Engineer: The target is a MaoC family dehydratase N-terminal domain-containing protein from Halobacteria: MSDLYYEDFAVGERHEFDGVRLGKEEIVEFGERYDPLPFHTEDEAAAETPFDGIIASGLQTFVMSQQQVVDNLYGNARILGSVGFDEVLFPNPVRPGDTLSTSLEVLEKRPSESDPSRGLVTLERTVVDQHDAVVLKAVNNVLFERRPEE

The starting minibinder is: DLRAAAERLLAAFADALDNDLVDARVVLEGSLKFGPRRRRRLVRFDARYTRDADGEVEFALKITALDDDGPRSQTVRFDSLDAFARFLLRLID

Modelled complex:
Amino acid sequence: MSDLYYEDFAVGERHEFDGVRLGKEEIVEFGERYDPLPFHTEDEAAAETPFDGIIASGLQTFVMSQQQVVDNLYGNARILGSVGFDEVLFPNPVRPGDTLSTSLEVLEKRPSESDPSRGLVTLERTVVDQHDAVVLKAVNNVLFERRPEE
Amino acid sequence: DLRAAAERLLAAFADALDNDLVDARVVLEGSLKFGPRRRRRLVRFDARYTRDADGEVEFALKITALDDDGPRSQTVRFDSLDAFARFLLRLID
């Protein structure tokens, strides 16, 4: 397989990746390390919230989605890096045992004005649970190498 | 070999478009560098063309790669044969 360059992305192109189940133990472990709010880590504290139980950190959902995108797309591309996310939203909670499916859509692309060897691709990332409820929505601006002219 | 099979697949989908078919499906397999760390893997491509009741067409490619932890898959969708063809031919190049 040849690497994907900026030119290989098409506006409207959509990718859907296999779902990943998120267990309680890994939710608590991530919370303890990176987001130690009681409703991510402690059953009794979480039961007293409107969520009525432990929920995953939104940051965990974000990190998991990134791994899916890297493993299935970016790792096959001449990626230079993200220049940032326009927004990151967590519309619905993630609970132990949920299966999360990540998808991407190419919203737009344009050549870099400051460096003609690069192009910018704007990707909408969506993560849904097993009921198709959206648990993450984000817009990422990513730089890729442009194919050298012949 | 894999390139020739992909070209036959693309010709079949072009013909499906020309004849207003509702559904067509072709499966390819090959060994190529794919996925994390770009290891050589056996990869199966399950390609499908559909036309809905409104006449809208979709080209879908399900890509399944064998990994140490079992198969890994993704589905990519396009609304044009040209975008689908460019993507498929890059994957197998």

Analyst: All structures and binding outcomes here are computed predictions, not measurements.

Engineer: What do binder edits Q74S, L91V and D93M do? Q74 hydrogen-bonds to target H15 and N72 and lies against F17, while L91 touches target M1 and D93 bonds to S2.

Analyst: The variant scores level with the parent sequence, the best design so far, which stays. S74 loses the hydrogen bonds but still touches target F17 and N72. V91 keeps its contact, and M93 makes backbone bonds to target M1 and S2, perhaps compensating.

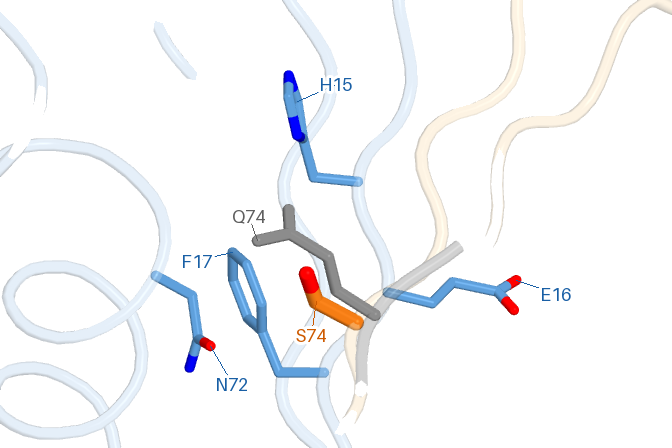
Q74S beside target H15, E16, F17 and N72, with the old side chain gray, the new one orange and target residues blue. In every panel, a dashed line is a polar contact in that particular model; the text counts only contacts that most of the models share.

Engineer: And P36N, R72K and R86K? Binder P36 and R72 contact target D71, R72 through a salt bridge, and R86 bonds to target E7's backbone.

Analyst: The score hardly moves. N36 gains a backbone bond to target D71, while both lysines largely disengage, suggesting those arginine contacts are dispensable.

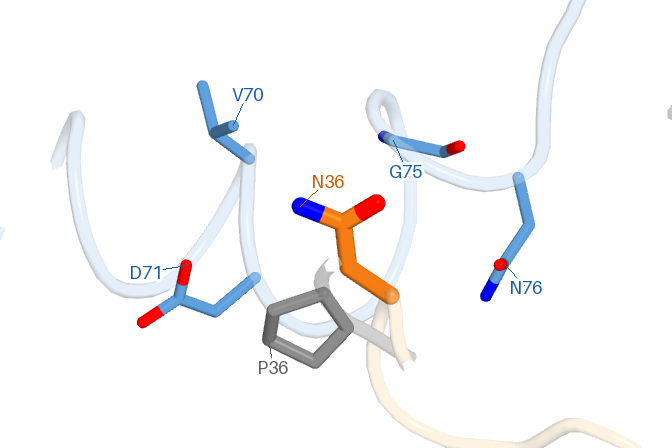
P36N with target V70, D71, G75 and N76.

Engineer: What about R90K, L91K and D93E? They sit at the binder's C-terminus, against target M1 and S2, with R90 also pairing with target D8.

Analyst: This scores below the parent sequence, with no reliable binding pose. Putting a charge where leucine met methionine may be costly, but no edit is isolated.

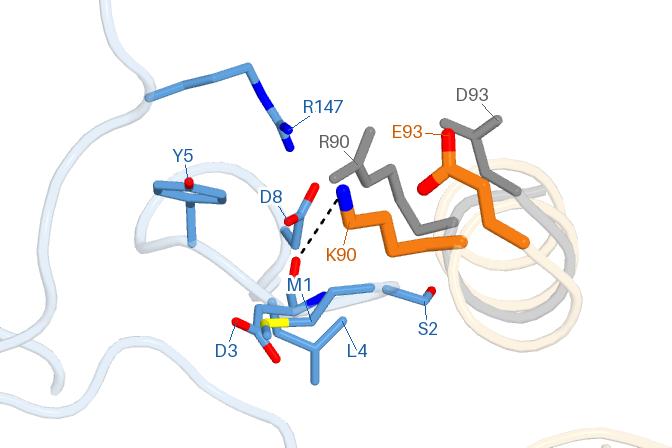
R90K and D93E near target M1, S2, D8 and R147.

Engineer: Next come K33Y, E58R and F87I. Binder K33 grazes target M1, E58 pairs with target R14, and F87 rests on target L4 and H15.

Analyst: The variant falls below the parent sequence, and its placement is uncertain. Arginine could repel target R14, and isoleucine may cover less surface than the ring.

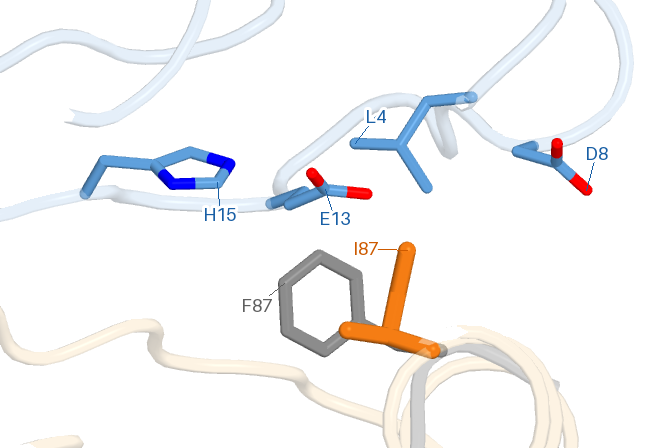
F87I with target L4, D8, E13 and H15.

Engineer: And Q74L alone, replacing the glutamine in the binder's fourth strand that bonds to target H15 and N72?

Analyst: It scores far below the parent sequence, with no dependable pose. Serine was tolerated without those bonds, so their loss probably isn't the whole explanation. A branched, nonpolar side chain may fit this partly polar site poorly.

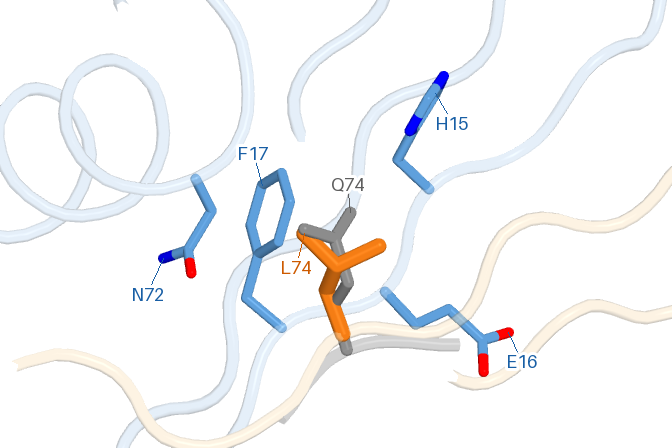
Q74L among target H15, E16, F17 and N72.

Engineer: How about L32V, R72N and A83N? Binder L32 brushes target M1, R72 pairs with target D71, and A83 just reaches target A10.

Analyst: It scores about the same. V32 loses contact, binder N72 gives up the salt bridge, and N83 settles against target A10. These positions look peripheral.

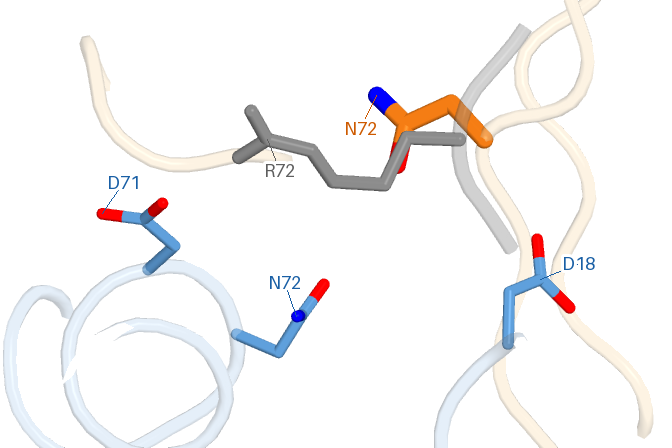
R72N near target D18, D71 and N72.

Engineer: Then F34M, R38K and D68P? Binder F34 lies on target M1, loop residue R38 binds target D3 and G75, and D68 has no lasting contact.

Analyst: This scores above the parent sequence and replaces it. K38 keeps both interactions, M34 only skims the target, and P68 stays clear. Elsewhere, binder D79 gains a salt bridge to target R14 and P36 reaches target G75. Proline might stiffen its loop, but the credit can't be divided.

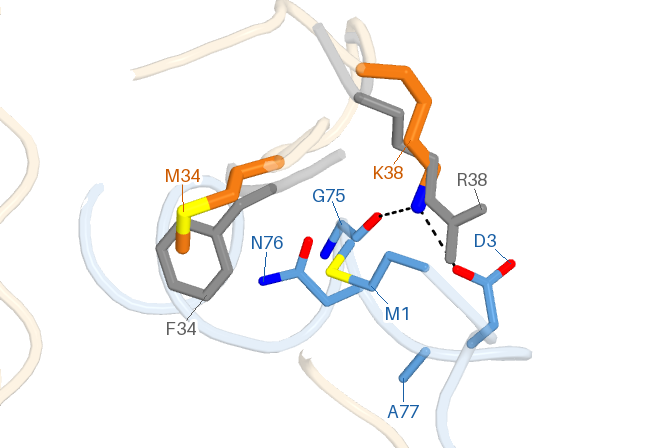
R38K and F34M near target M1, D3, G75 and N76.

Engineer: What of P36H, R72K and R77Y? Binder P36 now rests on target V70, D71 and G75, R72 grazes target D18, and R77 binds target R14's backbone and pairs with E16.

Analyst: The variant ties with the parent sequence. H36 and K72 make little contact. Y77 keeps the backbone bond and hydrogen-bonds to target E16, so a salt bridge there seems optional.

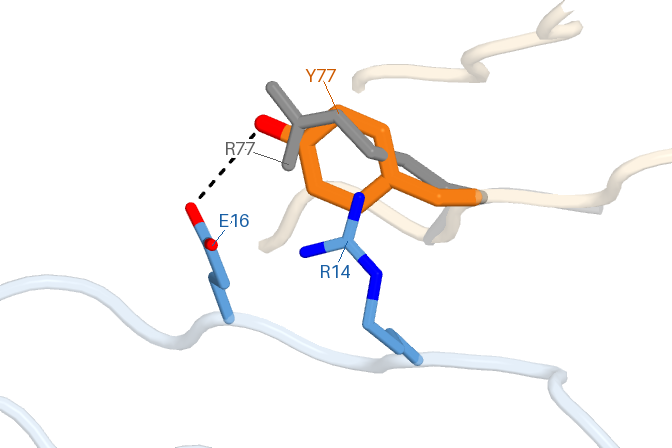
R77Y with target R14 and E16.

Engineer: And P36N, E58S and L91F? These alter the binder's loop contact around target D71, its salt bridge to R14 and its packing on M1.

Analyst: The score drops far below the parent sequence's, and no pose is trustworthy. N36 was tolerated earlier, so suspicion falls on the lost acid or the bulky ring.

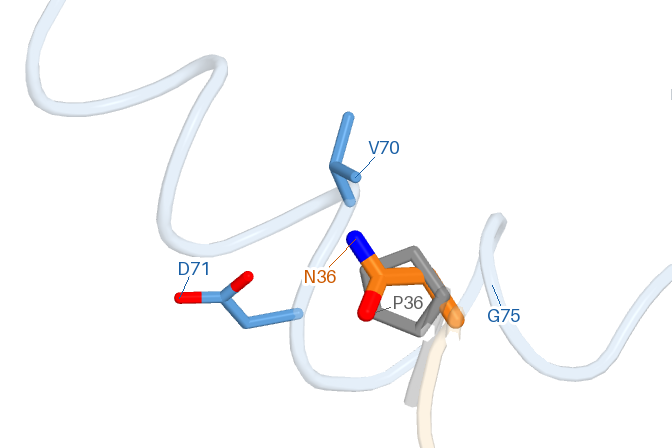
P36N beside target V70, D71 and G75.

Engineer: What about V76T, R86K and R90N? Binder V76 touches target H15, R86 brushes target E7, and R90 contacts target S2, L4 and D8, close to R147.

Analyst: It scores below the parent sequence. T76 hydrogen-bonds to target H15, K86 loses contact, and N90 trades the salt bridge with target D8 for a hydrogen bond. Polar groups must shed water to bind, which these bonds may not repay.

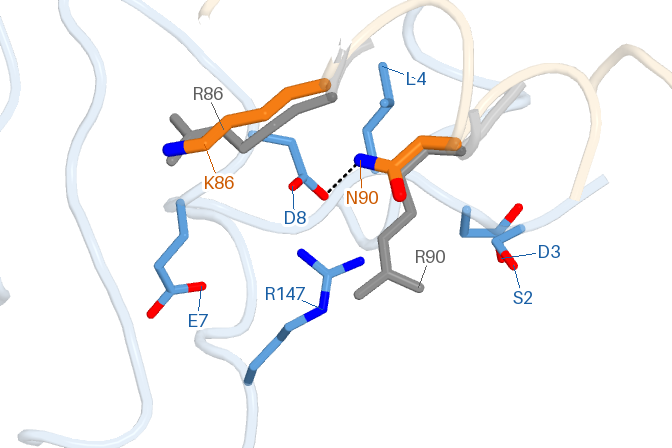
R90N and R86K near target S2, L4, E7, D8 and R147.

Engineer: Next are G35L, Q74D and F87Y. Binder G35's backbone bonds to target N76, Q74 meets target F17 and N72, and F87 covers target L4 and H15.

Analyst: This lands far below the parent sequence, without a credible pose. Leucine could strain the glycine's loop, while aspartate and tyrosine could bury a charge and a hydroxyl. Any might be responsible.

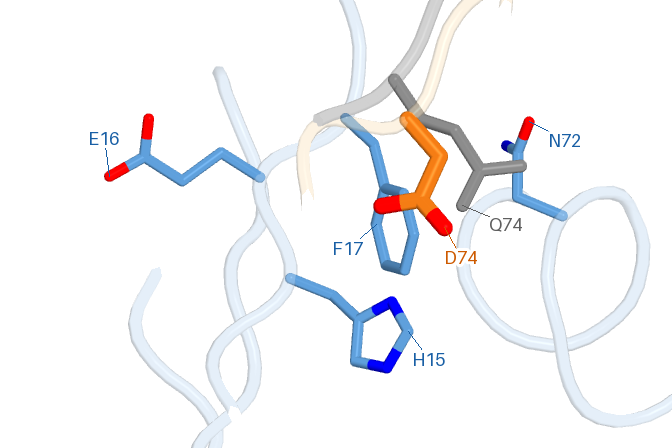
Q74D among target H15, E16, F17 and N72.

Engineer: And K33I, R77E and D93W? Binder K33 skims target M1, R77 pairs with target E16, and D93 bonds to target M1 and S2.

Analyst: The variant scores far below the parent sequence, and its binding mode is unresolved. Unlike the tolerated tyrosine, E77 could repel target E16, though the other edits may contribute.

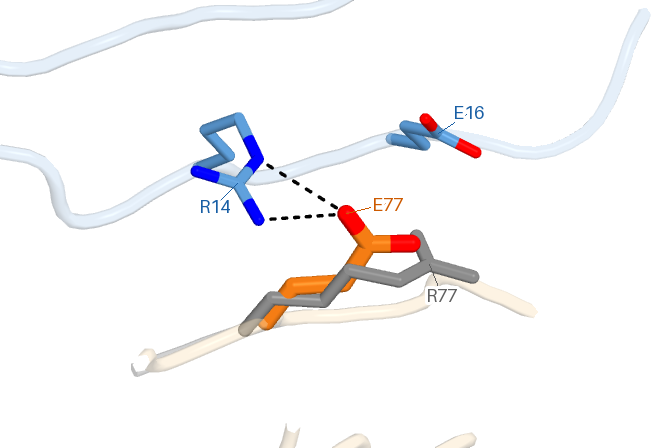
R77E with target R14 and E16.

Engineer: What does R90I do alone? That arginine, in the binder's second helix, pairs with target D8 and touches L4, near R147.

Analyst: It scores far above the parent sequence and is carried forward. I90 keeps the backbone bond to target S2 and nestles against S2, L4 and D8, while binder R86 now touches D8 too. Nonpolar packing without repulsion from target R147 apparently outweighs the lost salt bridge.

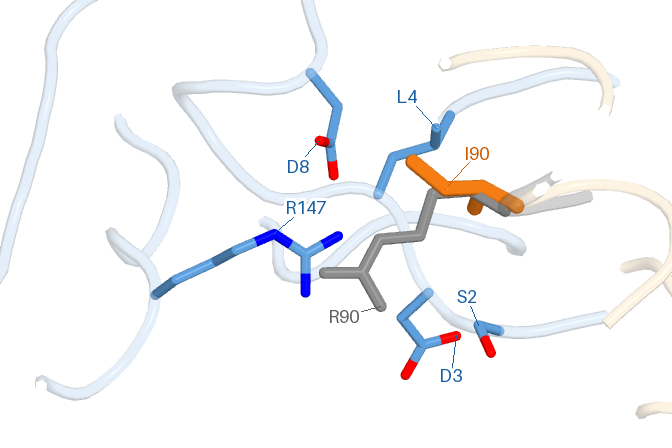
R90I with target S2, D3, L4, D8 and R147.

Engineer: And I90A, trimming that side chain on target S2, L4 and D8?

Analyst: The two score about equally, so I90 stays. A90 touches only target D8. The earlier gain therefore probably owes more to replacing arginine with something nonpolar than to isoleucine's bulk.

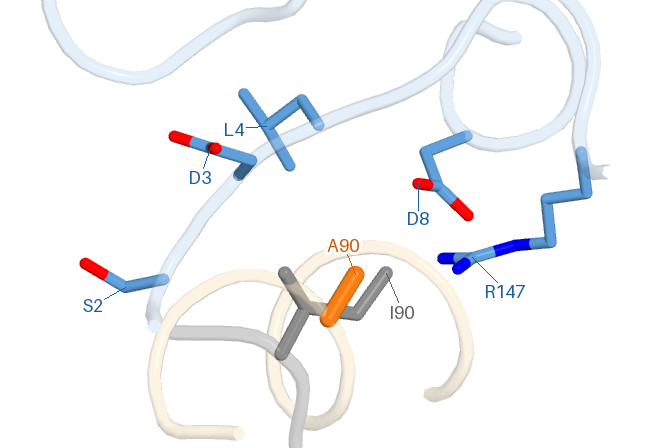
I90A with target S2, D3, L4, D8 and R147.

Engineer: How about K33R, R86A and I90R? Binder K33 now makes a backbone bond to target M1, and R86 and I90 both touch target D8.

Analyst: That scores far below the parent sequence. R33 loses the bond and A86 loses contact. R90 regains its salt bridge but again approaches target R147, and its earlier showing makes it the likely cause.

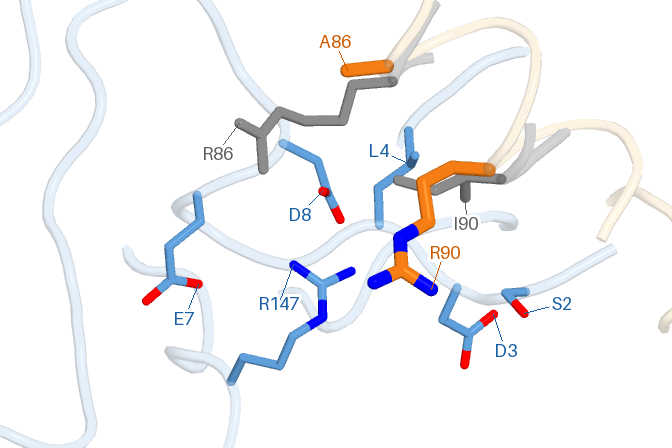
I90R and R86A near target S2, L4, E7, D8 and R147.

Engineer: Then M34L, D67K and L91V? Binder M34 grazes target M1 and N76, L91 rests on M1, and D67 makes no stable contact.

Analyst: Together they score above the parent sequence, and all are kept. L34 and V91 both sit against target M1, while K67 stays off the interface. A snugger fit around the methionine is plausible, but no edit is isolated.

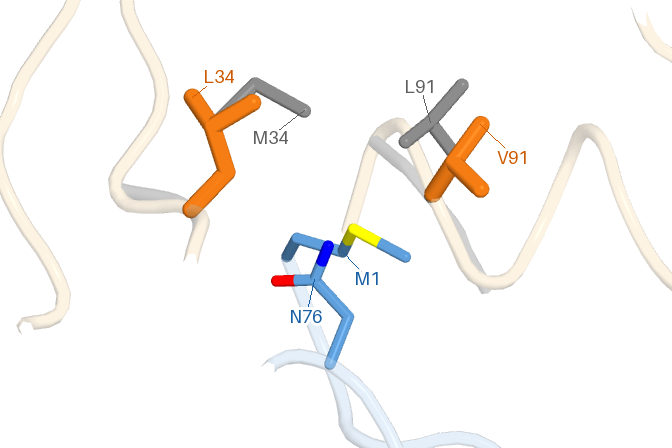
M34L and L91V with target M1 and N76.

Engineer: And A83D, where the binder's second helix just reaches target A10?

Analyst: The score is essentially unchanged. D83 leans on target A10, while binder R86 loses its packing on target D8, possibly an even trade.

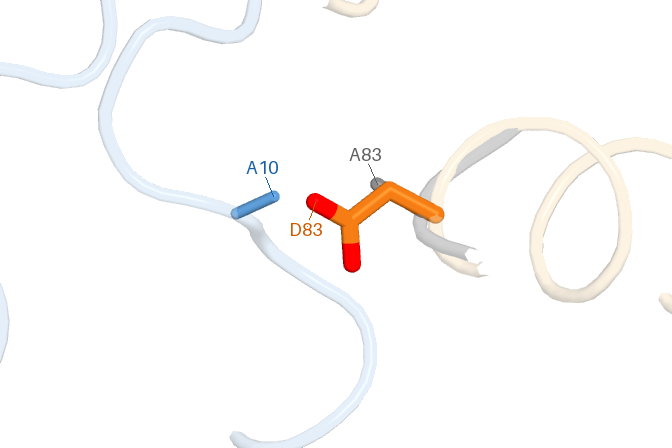
A83D beside target A10.

Engineer: What about R41Y, in the binder's second strand, with no persistent target contact?

Analyst: It scores level with the parent sequence and isn't kept. Tyrosine doesn't engage the target either, which likely explains why.

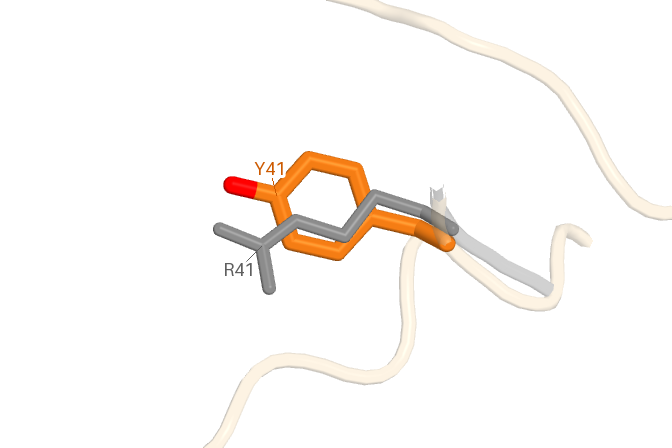
R41Y, with no target residue close enough to draw.

Engineer: Which design is best overall?

Analyst: The one carrying F34L, R38K, D67K, D68P, R90I and L91V. It scores far above the start, with a confidently predicted interface: DLRAAAERLLAAFADALDNDLVDARVVLEGSLKLGPRKRRRLVRFDARYTRDADGEVEFALKITALKPDGPRSQTVRFDSLDAFARFLLIVID

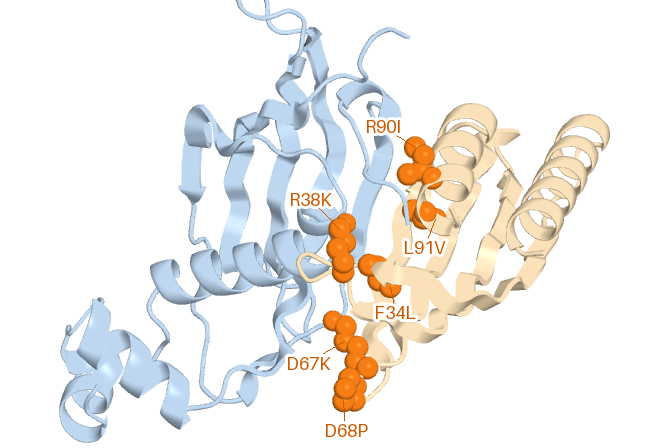
The final complex, target pale blue and binder pale orange, with side chains that differ from the start as orange spheres.

Engineer: So what does this target want from a binder?

Analyst: The predictions favor a strand pairing through binder S73, T75 and R77 with the backbone of target D18, E16 and R14. Within it, they favor glutamine or serine at 74, and arginine or tyrosine at 77.

Around the target's N-terminus, they favor nonpolar binder side chains: leucine at 34 and valine at 91 against M1, phenylalanine at 87 on L4 and H15, and, most clearly, isoleucine or alanine at 90. The best design also keeps G35 bonded to target N76, K38 paired with target D3, and E58 and D79 paired with target R14.

The clearest things to avoid are leucine at binder position 74 and arginine at 90. Evidence from combined edits also argues, less firmly, against losing the acid at 58, adding one at 74 or 77, replacing G35 or F87, and putting a charge or large ring at 91.